Interviewer: The target is a DUF6483 family protein from Eubacteriales: MGLFYKQKQDKFLDFESLSGDDMIYIVLKKLVAEGKFNEGENFLFEEAKKNITPRVFNIGTWFYETLNEKEDEELLKANFTREEIEDGLKDFKKIFKAMNK

The starting binder is a nanobody, numbered sequentially along its chain: EVQLQASGGGLVQPGGSLRLSCAASGIKSRFNFMSWYRQAPGKQREVVATINNFGFTLYQDSVEGRFTISRDMAKNTVYLQMNSLKPEDTAVYFCNAVLFKDGEVDYWGQGTQVTVSS

Backbone model:
């Protein structure tokens, strides 16, 4: 009885059992589309502290490069700046220095 | 059909060098990132290096300074230059490529054997 409730989901996995990394990209893409750049950055850092993986690294660099392609006016509407893109990416990469260890 | 073809493995003495290649065919899109993994007998597969469309790289600590990941965007190809090889680098090396889309898609190549032995 209890063993069946603890078994891994079937081969047609629901969205919440796929991968935490998959959910990170989907959430960040939505936040960026909504102009919620600070919320996206906060979410990214919280998830990176939990999952130091190549996928999370590449999602985070995608996030900052996507913001870097935006016009200054769009960044300013979201209370974000080019300086924060540079500083945020620098700080983000520091989290992944531990992966080298 | 999308295929990743890894090549360049072989037998080499300690301190030697090899260059691995992984070419993608059957797809027009550029992958968001590509990675090399390796697996020694009886061990779990582990990441070796990753590179993305922006040129950012990340390496496993044990290979940093000795291995260099690079890619040719026009050929949809990733490379791993392996220098100063050690016996502990002996493994089957696999390439991986990822597209970011709804339901993210991973592609895996067949492995290429690297053996570092006297």
């Amino acid at each position: 009885m209890g063993l069946f409730y603890k078994q891994k989901q079937d081969k047609f996995l629901d969205f919440e059992s796929l991968s935490g990394d998959d959910m990170i990209y989907i959430v960040l893409k939505k936040l960026v589309a909504e102009g919620k750049f600070n919320e996206g950055e906060n979410f990214l850092f919280e998830e990176a502290k939990k999952n130091i993986t190549p996928r999370v690294f590449n999602i985070g660099t995608w996030f900052y490069e996507t913001l870097n392609e935006k016009e200054d006016e769009e960044l300013l509407k979201a209370n974000f700046t080019r300086e924060e893109i540079e500083d945020g990416l620098k700080d983000f990469k520091k989290i992944f220095k531990a992966m080298n260890k | 059909e999308v295929q990743l073809q890894a090549s360049g493995g072989g037998l080499v003495q300690p301190g030697g060098s090899l260059r691995l290649s992984c070419a993608a065919s059957g797809i027009k899109s550029r992958f968001n990132f590509m990675s090399w993994y390796r697996q020694a007998p009886g061990k779990q597969r582990e990441v070796v290096a990753t590179i993305n469309n922006f040129g950012f790289t990340l390496y496993q600590d044990s290979v940093e300074g000795r291995f260099t990941i690079s890619r040719d965007m026009a050929k949809n190809t990733v490379y791993l230059q392996m220098n100063s090889l050690k016996p502990e680098d002996t493994a089957v090396y696999f390439c991986n490529a990822v597209l970011f889309k709804d339901g993210e898609v991973d592609y895996w190549g067949q492995g290429t054997q690297v053996t570092v032995s006297s």

Designer: Every structure and binding outcome discussed here is computed, not measured.

Interviewer: The first trial is E104→D in the binder's CDR3. E104 lies against target Y25 and forms a salt bridge with R55, but sits near the like charge of D22. Which way would binding move?

Designer: Sharply downward, the prediction says, and no reliable pose emerges. Aspartate is one carbon shorter, so it may give up contact with target Y25 while keeping an unwelcome charge near D22.

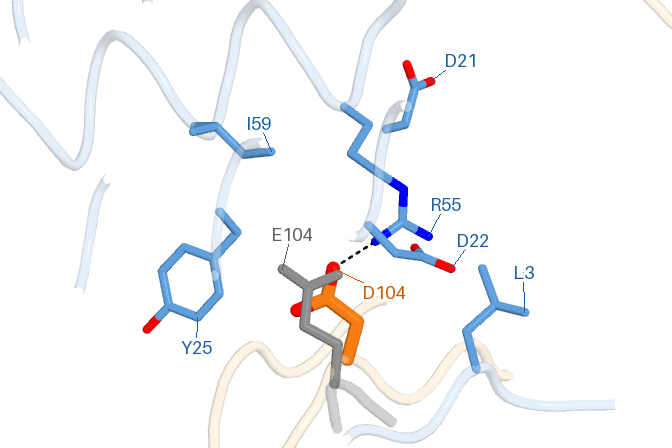
E104→D near target D22, Y25 and R55, with the old side chain gray, the new one orange and target residues blue. In every panel, a dashed line is a polar contact in that particular model; the description keeps to bonds found in a majority of the models.

Interviewer: Next is L58→Y in CDR2, where the leucine nestles against target F57, F96 and M99. Would you expect a looser hold?

Designer: Yes, much looser, with the modelled placement uncertain. That patch is hydrophobic, and tyrosine's rigid ring and polar hydroxyl may fit it poorly.

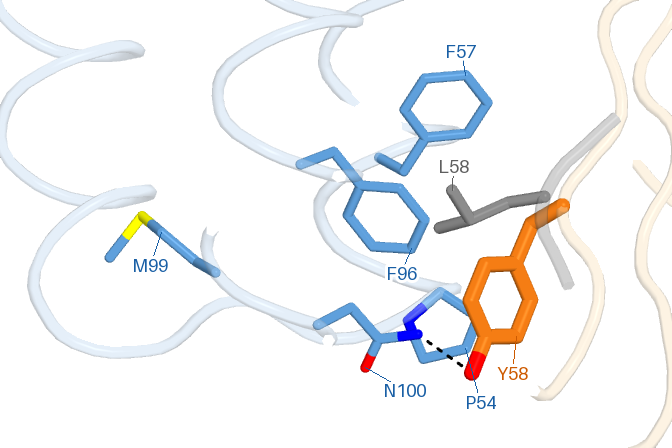
L58→Y beside target F57, F96 and M99.

Interviewer: Now T50→S in CDR2 with D106→T in CDR3. T50 touches target P54 and hydrogen-bonds to N58, while D106 pairs with target R55. The predicted consequence?

Designer: Decline, and a large one, leaving no dependable pose. Serine lacks threonine's methyl group, and the other substitution removes a charge, but their effects can't be separated.

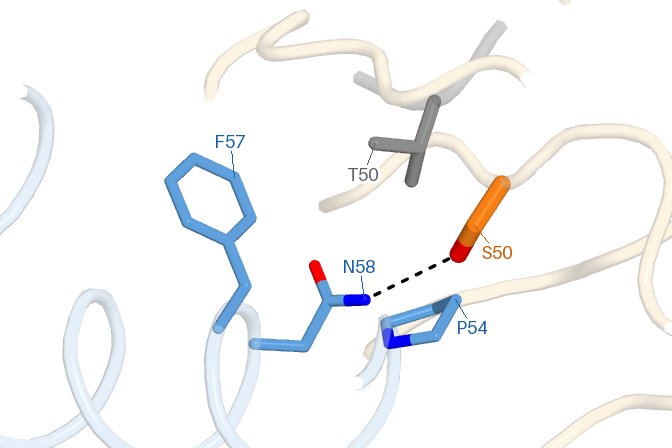
T50→S near target P54, F57 and N58.

Interviewer: Take F100→L with D106→Q, both in CDR3. F100 rests on target Y25, I59 and W62, and D106 has its salt bridge to target R55. True or false: variant and parent, the best design so far, bind about equally?

Designer: False; the variant is predicted to bind far worse and has no settled position. Leucine may cover that aromatic patch less well, though glutamine could also contribute.

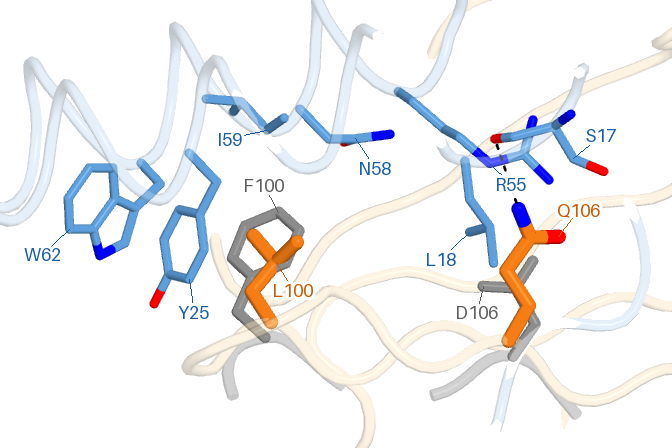
F100→L and D106→Q with target Y25, R55, I59 and W62.

Interviewer: In CDR2, consider L58→K with Y59→Q. L58 meets target F57, F96 and M99, while Y59 only grazes target N100. Is the pair neutral?

Designer: No, it is computed to be very detrimental, and the pose is unresolved. Putting lysine's charge on a hydrophobic patch is a plausible cost, but neither substitution is isolated.

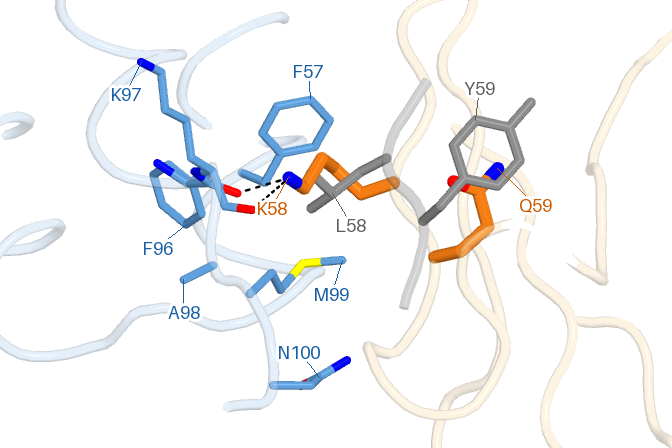
L58→K and Y59→Q near target F57, F96, M99 and N100.

Interviewer: Suppose the parent acquires F56→L in CDR2 and F100→A in CDR3. F56 contacts target F57, T61, E65 and L89, and F100 covers target Y25, I59 and W62. Where does binding go?

Designer: Far downward, most likely, with no trustworthy model of the complex. Two rings disappear together, and alanine could leave a sizeable gap, but I can't apportion the loss.

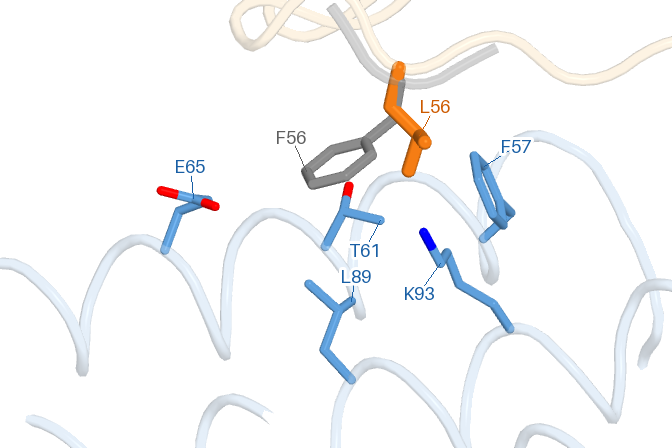
F56→L, laid onto the parent's pose, with target F57, T61, E65 and L89.

Interviewer: What about F56→M alone, replacing that ring against target F57, T61, E65 and L89? Does the hold loosen?

Designer: Yes, greatly, in the prediction. Methionine is hydrophobic too, so that property alone seems insufficient in this parent. Without a credible pose, contacts can't explain the drop.

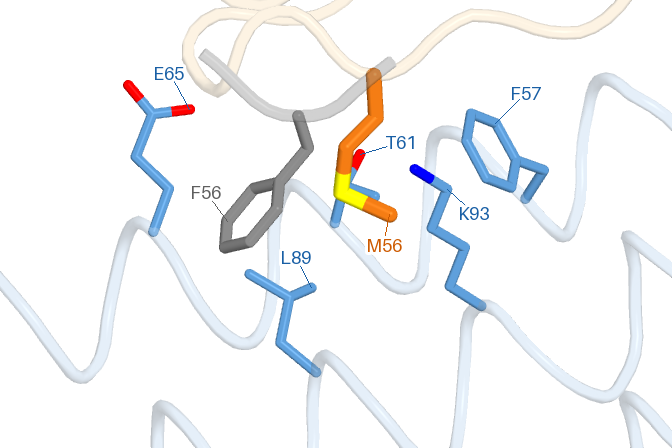
F56→M among target F57, T61, E65 and L89.

Interviewer: Then T50→E, at the binder threonine that touches target P54 and hydrogen-bonds to N58. A verdict on the expected effect?

Designer: Decline. It is steep, and the binder finds no convincing placement. A longer, charged side chain probably suits this close contact badly.

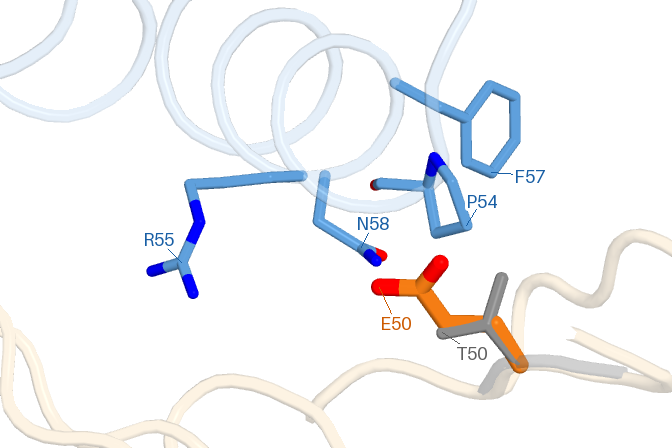
T50→E, laid onto the parent's pose, near target P54, R55 and N58.

Interviewer: Now N52→D in CDR2 with E104→I in CDR3. N52 hydrogen-bonds to target N58 and T61, and E104 sits by target D22, Y25 and R55. I claim this binds about as well as the parent.

Designer: False; predicted binding is far worse, with no firm pose. Aspartate loses asparagine's ability to donate side-chain hydrogen bonds, which may matter, but this trial can't judge either substitution separately.

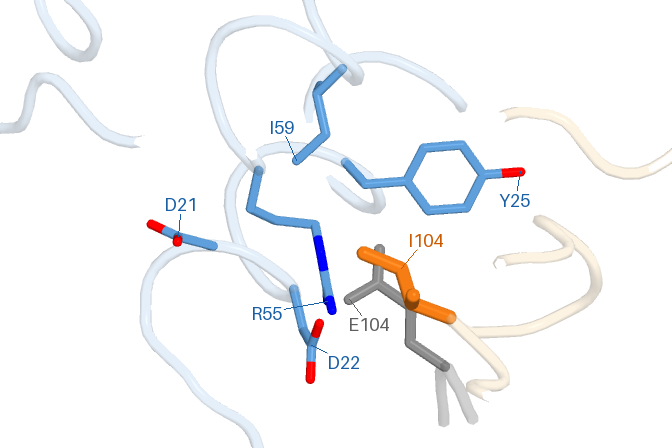
E104→I near target D22, Y25, R55 and I59.

Interviewer: Is T50→Y neutral? It replaces the binder's small contact with target P54 and N58 with a ring.

Designer: No, it is strongly detrimental in the modelling, and the arrangement is uncertain. Tyrosine may simply be too large. Together with glutamate's result, that suggests little spare room here.

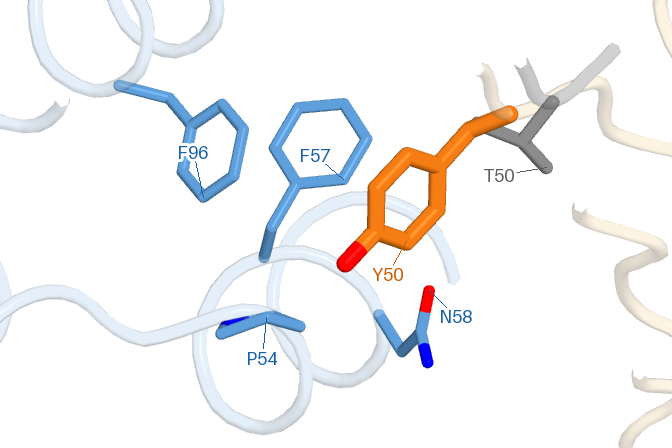
T50→Y beside target P54, F57, N58 and F96.

Interviewer: V98 in CDR3 only brushes target R55. With V98→L, which direction would binding take?

Designer: Well downward, most likely, and no pose is reliable. So faint a contact doesn't explain that; the extra bulk might disturb the binder's own loop.

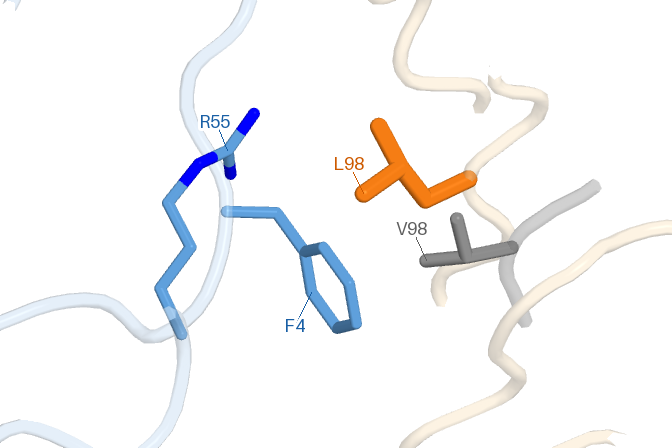
V98→L near target F4 and R55.

Interviewer: Would D106→E loosen the hold? It lengthens the binder's salt-bridge partner for target R55.

Designer: No, the predicted hold is about unchanged, so the starting design remains the parent. The glutamate makes no consistent contact with the target, which suggests this salt bridge is dispensable.

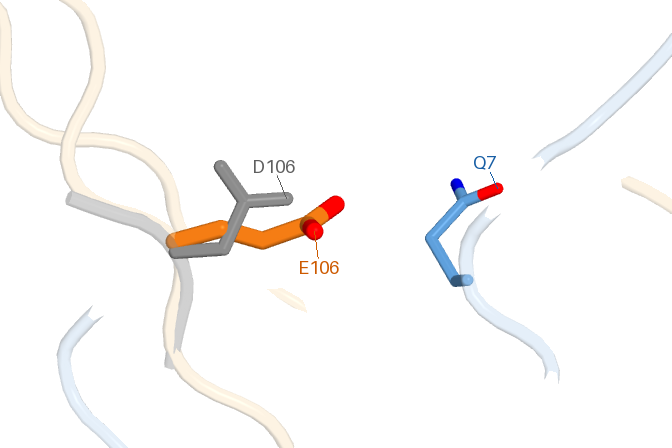
D106→E, with the parent laid onto the new pose, near target Q7.

Interviewer: Next, N52→K replaces the binder amide that hydrogen-bonds to target N58 and T61. Your prediction?

Designer: Decline, a severe one, with no clear placement. Lysine is long and charged, and probably can't reproduce those bonds. Both charged replacements here appear in much weaker predictions, though aspartate came with another substitution.

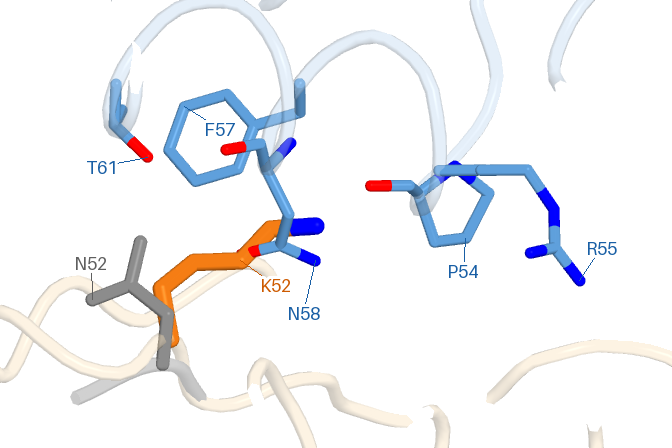
N52→K, laid onto the parent's pose, near target N58 and T61.

Interviewer: Consider K101→A with E104→I, both in CDR3. K101 scarcely reaches target Y25. E104 touches that tyrosine and bridges to target R55, close to D22. About equal to the parent, true or false?

Designer: False; the variant is predicted to bind better and becomes the parent. The backbone of binder A101 hydrogen-bonds to target Y25 and K29, and binder I104 fits against target D22, Y25, R55 and I59. Binder F100 gains contact with target N58, while binder D102 loses its salt bridge to target K29.

Relieving repulsion near target D22 and letting the loop settle could outweigh the lost salt bridges, though neither substitution earns the credit alone. Isoleucine's presence here also casts suspicion on N52→D in the earlier pair.

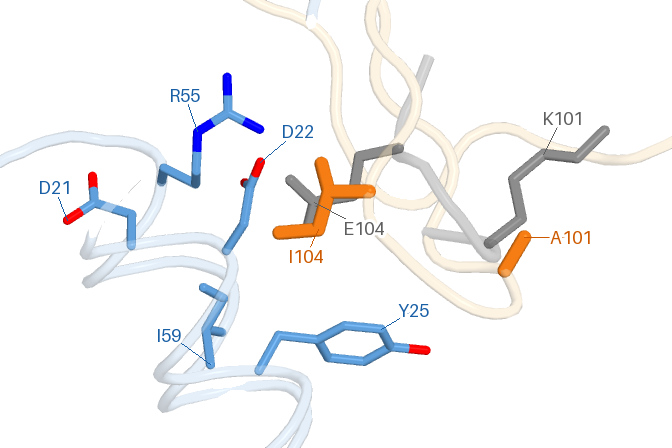
E104→I and K101→A, with target D22, Y25, R55 and I59.

Interviewer: On that parent comes I104→L, changing the side chain that meets target D22, Y25, R55 and I59. Is it neutral?

Designer: No, it is computed to be beneficial, and this variant becomes the parent. The pose shifts. Leucine keeps target D22, Y25 and R55 but leaves I59, and binder F100 loses its contact with target N58. Those losses don't explain a gain; perhaps leucine's different branching sits more comfortably.

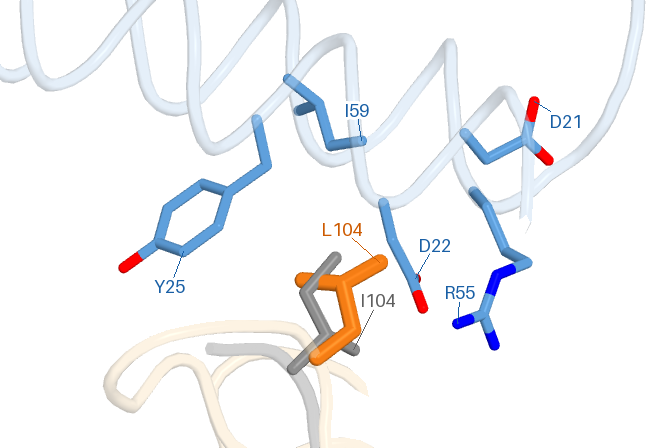
I104→L among target D22, Y25, R55 and I59.

Interviewer: In CDR2, F54 leans on target W62 and E65. If the parent acquires F54→M, where does binding move?

Designer: Probably nowhere; the prediction stays about flat and the parent is kept. In a shifted pose, methionine touches target T61 and E65. The flexible chain seems to trade one contact for another.

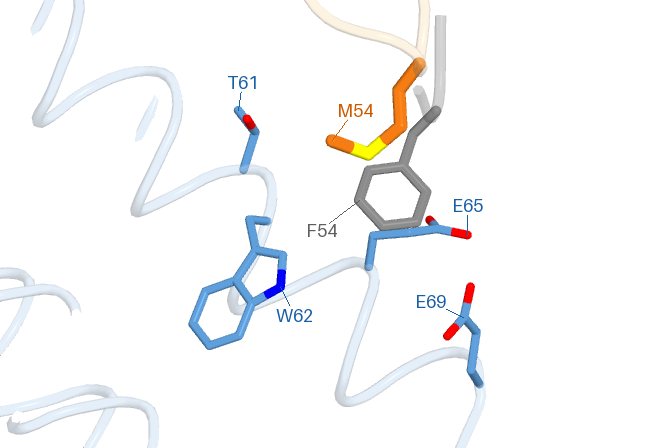
F54→M near target T61, W62 and E65.

Interviewer: And F56→N? In this parent the ring reaches target F57, T61, E65, L89 and K93. Would you expect a looser hold?

Designer: No, the modelled hold is about the same, and the parent stays. The pose shifts, and asparagine touches only target F57 and T61. The contacts don't explain why this is tolerated when methionine was so costly. The parent differs, so its altered CDR3 may reduce reliance on this position.

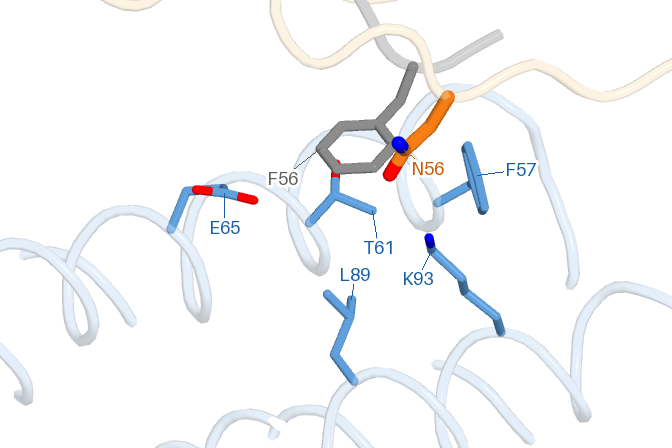
F56→N with target F57, T61, E65, L89 and K93.

Interviewer: Which design is best overall?

Designer: The one carrying K101→A and leucine at 104, reached through E104→I and then I104→L. It is predicted to bind far better than the start, with moderate confidence in the interface: EVQLQASGGGLVQPGGSLRLSCAASGIKSRFNFMSWYRQAPGKQREVVATINNFGFTLYQDSVEGRFTISRDMAKNTVYLQMNSLKPEDTAVYFCNAVLFADGLVDYWGQGTQVTVSS

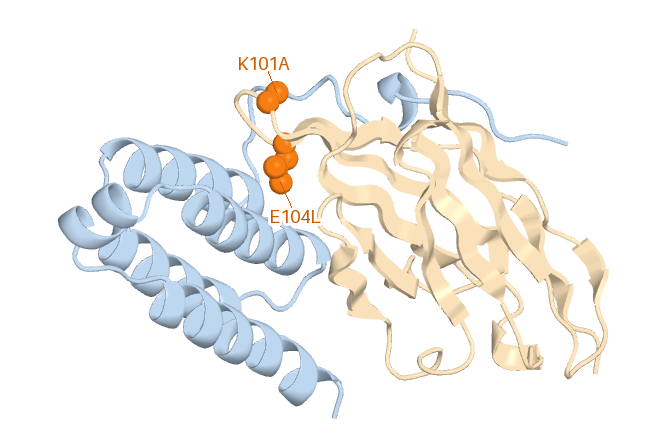
The whole final complex, target pale blue and binder pale orange, with side chains that differ from the start as orange spheres.

Interviewer: So what does this target want from a binder?

Designer: The predictions favor an uncharged, hydrophobic side chain at binder position 104, leucine over isoleucine, against target D22, Y25 and R55. They favor it alongside alanine at 101, whose backbone bonds to target Y25 and K29. Binder F100 is worth keeping over target Y25, I59 and W62, although it was only replaced in pairs.

In CDR2, they favor the compact, neutral T50 and N52 for hydrogen bonds to target N58, and L58 against target F57 and F96. Position 54 accepts methionine, while tolerance at 56 may depend on the rest of the binder. Salt bridges appear less important than fit.

The binder substitutions they argue against are bulk or charge at 50, charge at 52, tyrosine or probably lysine at 58, leucine at 98 and aspartate at 104.